Nanobody mutations against a CarD-like protein

The nanobody covered a surface of strands, loops and nearby helices on the CarD-like/TRCF RNAP-interacting domain-containing protein from Anaerolineaceae. In the starting model, its CDR2 paired backbone to backbone with a target strand, while CDR3 reached across aromatic and charged side chains. Every structure and outcome here came from computation, and no affinity was measured.

Target sequence, possibly one domain of the protein: MSKTKEEKSSVMNKGSVNSKNKNDWVVHSYHGVSHIEGIDKKSLNGKEQTFFKMKTTELTYWLPVNSINASHIRKISSISILNKALVEIRKKPKTLGSDFRERKTIIQNGFSDGDIFVKAELIRDLNGRVAQHRDNIYEGKMLDDLKQQFAEEWAIANNCNQKEAQEILNRALITSESKLEMT

Starting nanobody: DVQLVESGGGLVQPGGSLRLSCAASGRTASNLNNGWFRQAPGKAREFVVAISWSGIIMDAVSLEGRFTISRDNAKNTVYLQINSLRPEDTAVYYCASVRPSGSFLLVNDANYDYWGQGTLVTVSS

Numbering runs sequentially along each chain, without an antibody scheme. All mutations were in the binder, and each mutant was built on, and compared with, the best design so far.

The first mutant was G55K+L105V+V107L. In CDR2, G55 lay just within reach of target L44, F51, W62 and P64. In CDR3, L105 packed on target Y30, F111 and D145, and V107 on target L59. The combination was computed to be strongly unfavorable and was dropped. No reliable binding pose emerged, so the cause was uncertain, though lysine may have crowded a spot where glycine fitted.

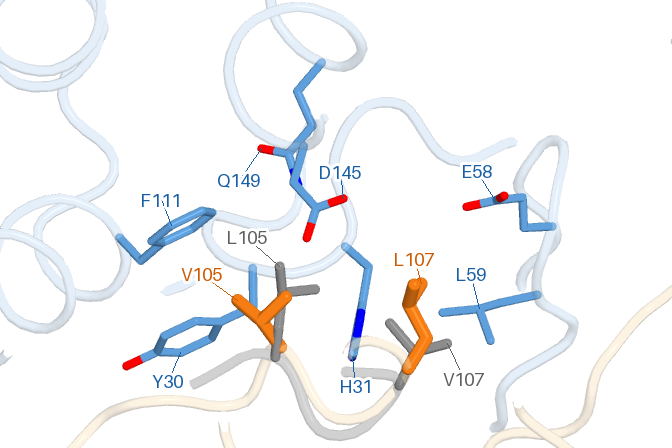
L105V and V107L near target Y30, L59 and F111, with old side chains gray, new ones orange and target residues blue. In every panel, a dashed line is a polar contact in that particular model; some don't hold up in repeat predictions, and the text doesn't count them.

In I57L+S103G, the CDR2 isoleucine had packed on target W62 and shared a backbone hydrogen bond with it, while the CDR3 serine had packed on and hydrogen-bonded to target Y30. This pair was computed to be favorable and was kept. L57 preserved the backbone bond and packed on target K42, whereas G103 had no stable contact. Leucine's different branching may have suited the strand surface, although either mutation could have supplied the gain.

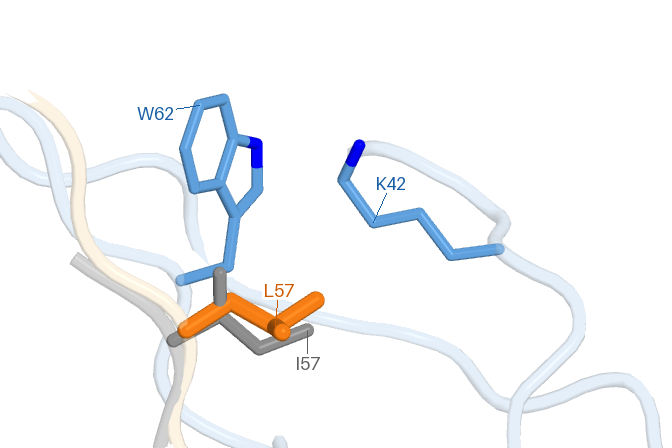
I57L beside target K42 and W62.

D109K+D113E changed two CDR3 aspartates, which formed salt bridges with target K141 and K104, respectively. The computed result was highly unfavorable. Neither replacement held a lasting contact. Lysine at 109 would face a like charge, and the longer glutamate at 113 apparently missed its partner.

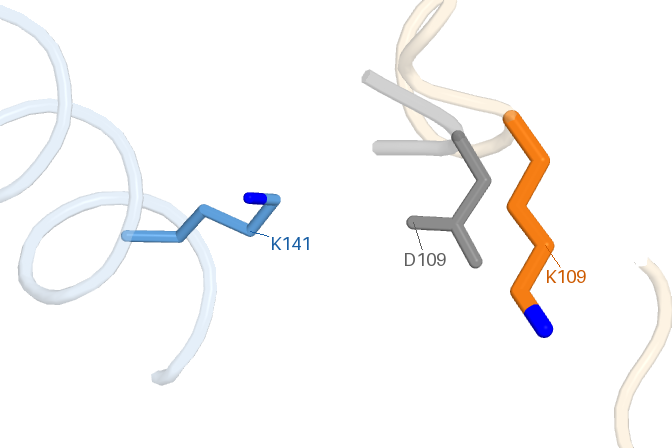
D109K with target K141.

M58K+F104L replaced a CDR2 methionine resting on target H31, L59 and Y61, and a CDR3 phenylalanine resting on target Y30. It was computed to be very unfavorable, and the complex could not be modelled with confidence. Burying a charge against that largely nonpolar patch was a plausible cost.

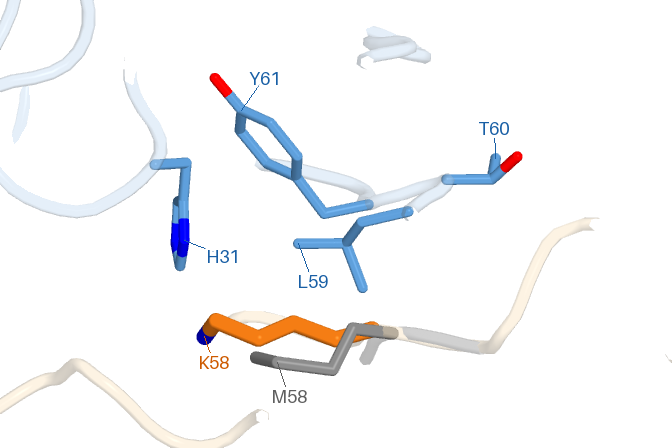
M58K among target H31, L59 and Y61.

Next came L57W+D109V, at the leucine touching target K42 and W62 and the aspartate paired with target K141. The calculation rated it unfavorable. W57 retained the backbone bond and spread over target K42, L44 and W62, but V109 made no persistent contact. The wider aromatic packing may not have repaid the lost salt bridge.

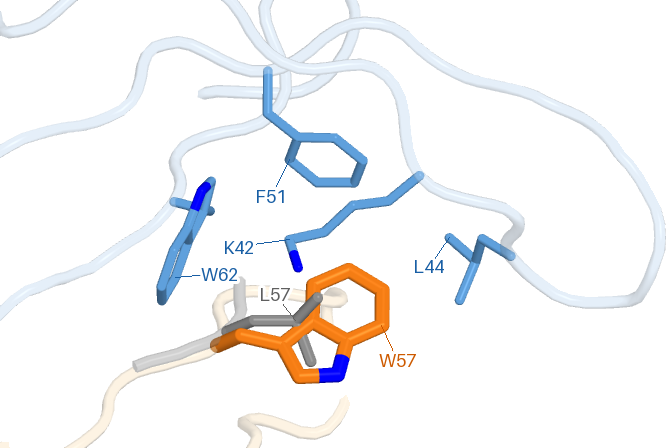
L57W against target K42, L44, F51 and W62.

M58Q+F104L returned to the methionine on target H31, L59 and Y61 and the phenylalanine on target Y30. It was computed to be unfavorable. Q58 still touched target H31 and Y61, L104 only grazed target Y30 and Q108, and binder N108 gained contact with target K141. Since the penalty was smaller than for M58K+F104L, position 58 seemed to tolerate a neutral polar group better than a positive charge.

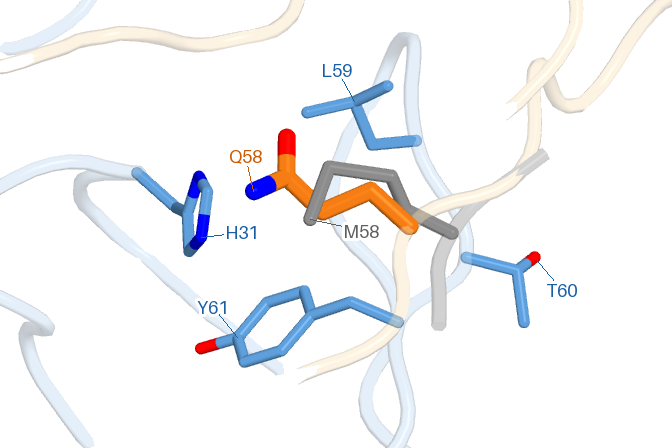
M58Q near target H31, L59 and Y61.

D59E+L105Q+D109E altered three contact sites. D59, in CDR2, made a backbone bond with target T60 and packed on target W62; L105 sat on target Y30, F111 and M142; and D109 paired with target K141. Together they were computed to be unfavorable. E59 kept its contacts, and Q105 exchanged the M142 contact for a hydrogen bond to the backbone of target Y30. E109 lost the salt bridge despite keeping the charge, suggesting that length mattered too. Binder I56 also left target L63, and binder N108 lost its hydrogen bond to target D145.

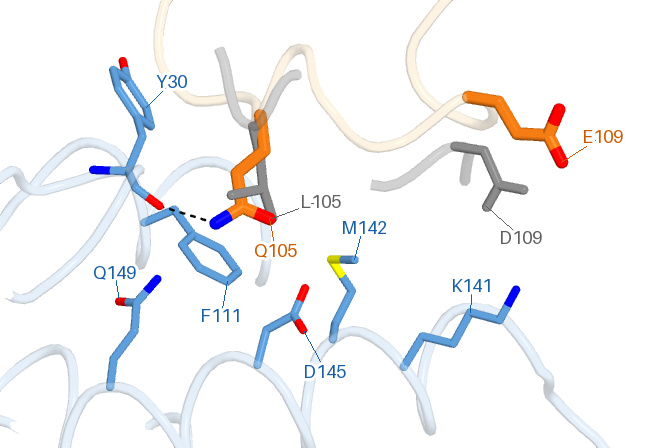
L105Q and D109E with target Y30, F111, K141 and M142.

Before V107N+N108R, the valine packed on target L59, and the asparagine touched target M142 and hydrogen-bonded to target D145. The prediction was favorable, and this became the best design so far. N107 stayed on L59 and added a hydrogen bond to target E58, while R108 formed salt bridges with target E58 and D145. Both residues plausibly complemented this acidic part of the surface.

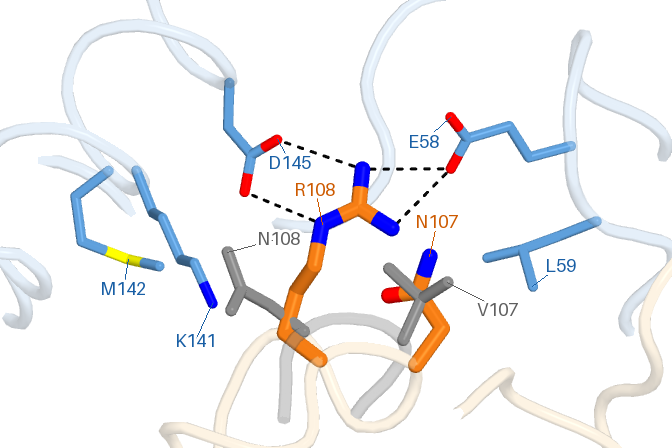
V107N and N108R near target E58, L59 and D145.

M58E+R108T exchanged that bridging arginine along with the methionine on target H31 and Y61. The mutant was computed to be sharply unfavorable and gave no dependable pose. Threonine could not form the salt bridges, and glutamate brought charge to a packing site, so either might have been responsible.

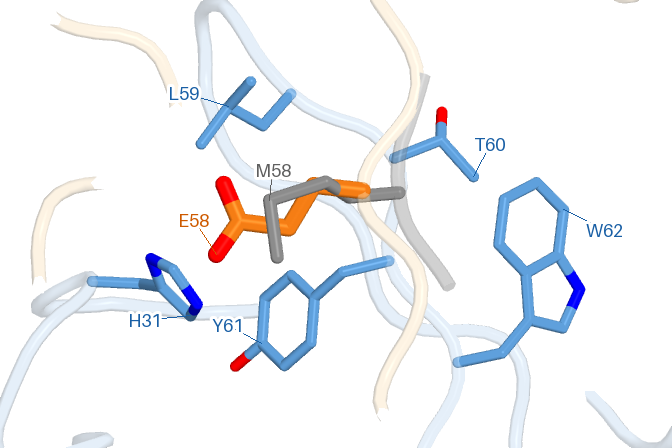
M58E beside target H31, L59 and Y61.

F104Y+A110I enlarged two CDR3 residues, the phenylalanine on target Y30 and Q108 and the alanine on target Y138. Computed to be favorable, the pair was carried forward. Y104 only brushed its neighbors, while I110 packed on both I137 and Y138 of the target. Fuller hydrophobic cover of that helix was a possible reason, although the I137 contact came and went in later models.

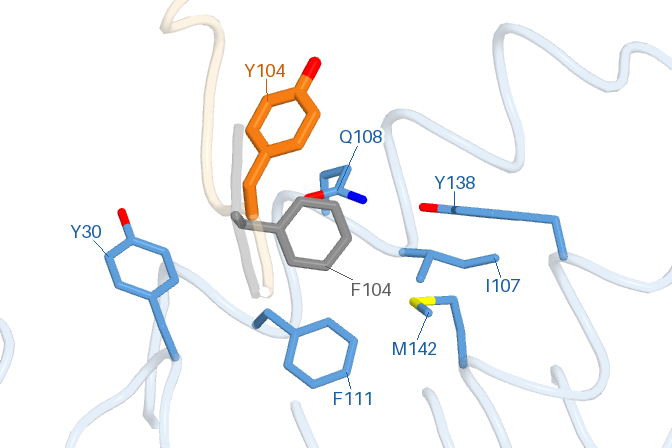
F104Y near target Y30, Q108 and F111.

In M58L+Y104L, leucines replaced the methionine on target H31 and Y61 and the tyrosine skimming target Y30 and Q108. The computed outcome was essentially neutral, and the mutant was not adopted. Both leucines made only light contact; binder R108 gained packing on target D145, and binder I110 left target I137. This tolerance suggested that the residue at 58, more than F104L, had burdened the earlier mutants containing F104L.

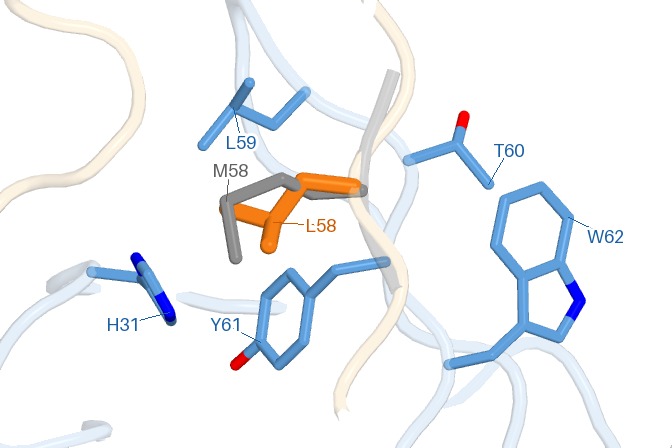
M58L with target H31, L59, T60 and Y61.

N107R+R108K changed the asparagine contacting target E58 and L59 and the arginine bridging target E58 and D145. It was computed to be markedly unfavorable. R107 took over both salt bridges, leaving K108 merely packed on D145. Binder M58 gained target L59, but binder L105 lost target Y30 and binder I110 lost target I137. Keeping the bridges from a different position may have pulled CDR3 out of place.

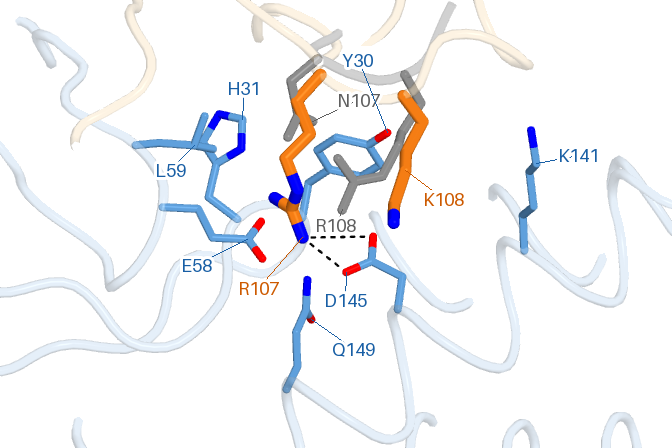
N107R and R108K around target E58, L59 and D145.

G103T+N107I+R108Y changed the same two partners of target E58, plus a glycine lying loosely by target Y30 and Q108. The computation found it unfavorable. T103 remained peripheral, I107 packed on target L59, and Y108 touched target M142 and hydrogen-bonded to target D145. Binder M58 and Y104 picked up target L59 and H72, respectively, while binder I110 lost target I137. Both links to E58 disappeared, but the contacts did not single out a cause.

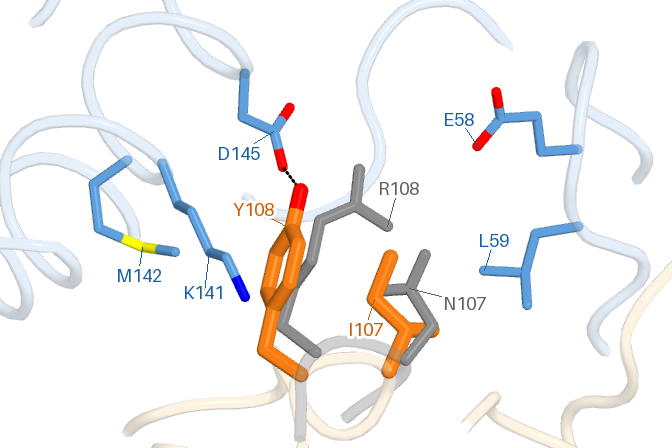
N107I and R108Y near target E58, L59, M142 and D145.

I56V+M58L involved the CDR2 isoleucine on target L63 and the methionine on target H31 and Y61. It made no appreciable computed difference and was set aside. V56 still reached L63, L58 packed on Y61, and binder R108 added packing on target D145. Both sites apparently accepted modest aliphatic substitutions.

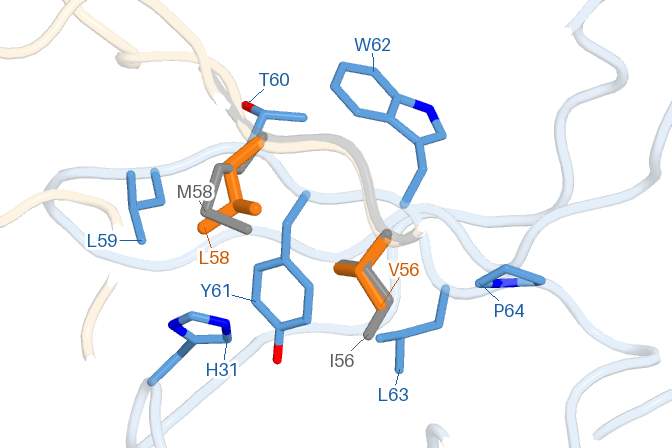
I56V and M58L along target H31, Y61 and L63.

I56V+P100G+R108H combined changes to the isoleucine on target L63, a CDR3 proline with no regular target contact, and the arginine bridging target E58 and D145. The trio was computed to be favorable and became the best design so far. V56 kept L63, G100 stayed out of contact, and H108 packed on target M142 and D145, hydrogen-bonding to the latter. Binder Y104 gained target H72, although binder N107 lost its bond to E58 and binder I110 lost target I137. These contacts closely resembled those of the Y108 mutant and so did not explain the gain. Histidine's smaller ring or a more flexible loop might have helped.

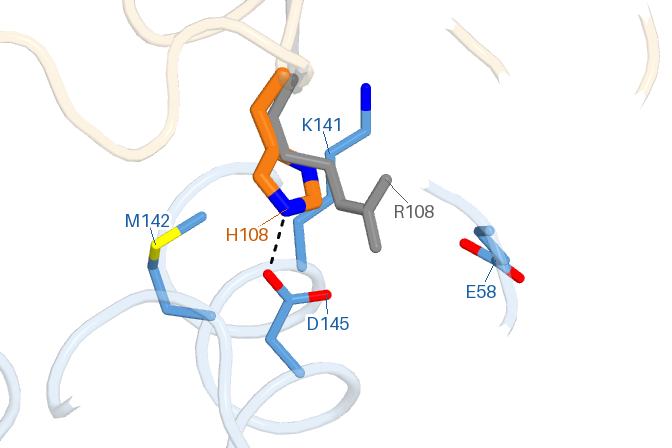
R108H among target E58, K141, M142 and D145.

V56M+D59Y replaced the valine on target L63 and the aspartate contacting target T60 and W62. The pair was computed to be unfavorable. Y59 preserved its contacts, but M56 made only glancing contact with target W62 and L63. Binder E64 gained interactions with target K53 and T60, so looser packing at 56 was only a tentative explanation.

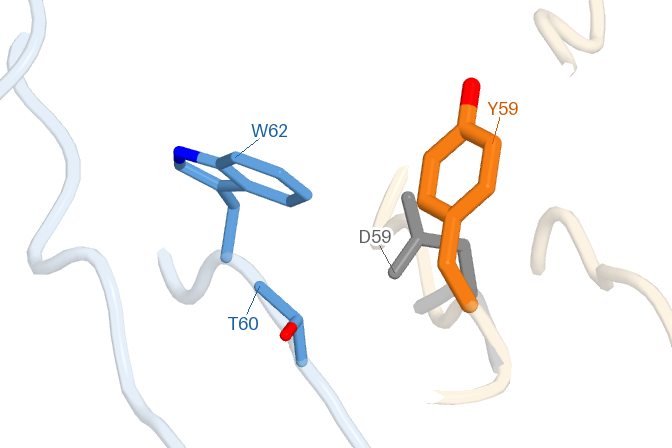
D59Y next to target T60 and W62.

V56Y+L105G changed the valine on target L63 and the leucine on target Y30 and F111. The computed effect was heavily unfavorable. Y56 turned to target Y61 and hydrogen-bonded to target H31, while G105 scarcely reached Y30. Giving up two hydrophobic contacts at once probably outweighed the new bond.

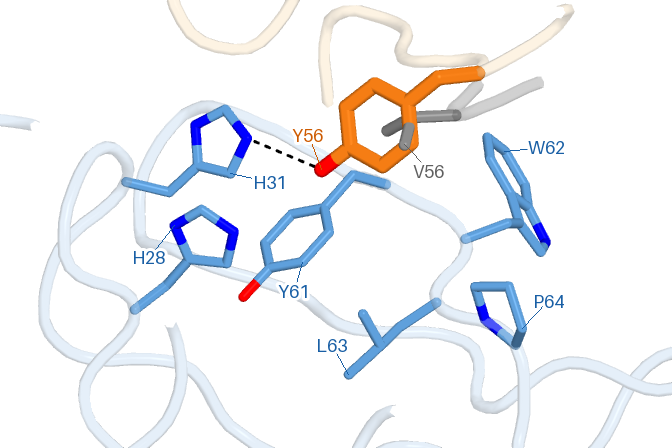
V56Y near target H31, Y61 and L63.

The best design overall was the I56V+P100G+R108H mutant, which differed from the start by I56V+I57L+P100G+S103G+F104Y+V107N+N108H+A110I. It had a confidently modelled interface and was computed to be far more favorable than the starting nanobody.

Final nanobody: DVQLVESGGGLVQPGGSLRLSCAASGRTASNLNNGWFRQAPGKAREFVVAISWSGVLMDAVSLEGRFTISRDNAKNTVYLQINSLRPEDTAVYYCASVRGSGGYLLNHDINYDYWGQGTLVTVSS

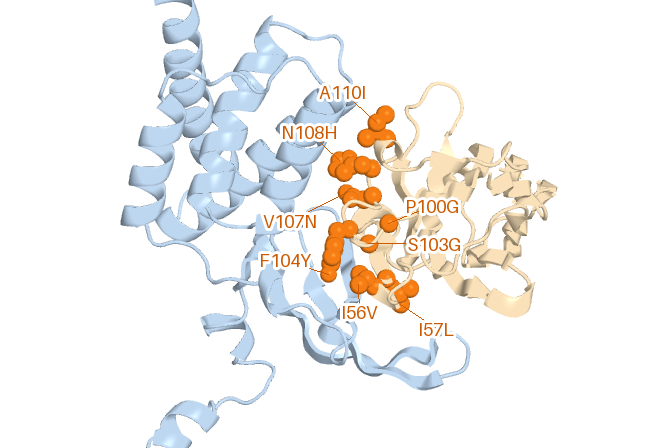
The final complex, with the target pale blue, the binder pale orange and side chains that differ from the start as orange spheres.

Along the target strand, the predictions favored keeping the backbone pairing of binder 57, 59 and 61 with target W62, T60 and E58. The preferred side chains were valine or isoleucine at 56 against target L63, leucine at 57 by target K42, F51 and W62, and methionine or leucine at 58 on target Y61.

In CDR3, they favored leucine at 105 on target Y30 and F111, aspartate at 109 for target K141, and isoleucine at 110 on target Y138. Asparagine at 107 by target L59 worked alongside histidine or arginine at 108 facing target D145, while 104 tolerated tyrosine or leucine. The changes to avoid were polar or charged residues at 58, methionine or tyrosine at 56, arginine at 107 with lysine at 108, and replacement of L105 or D109. Because every mutant carried several mutations, these single-position preferences remained inferences.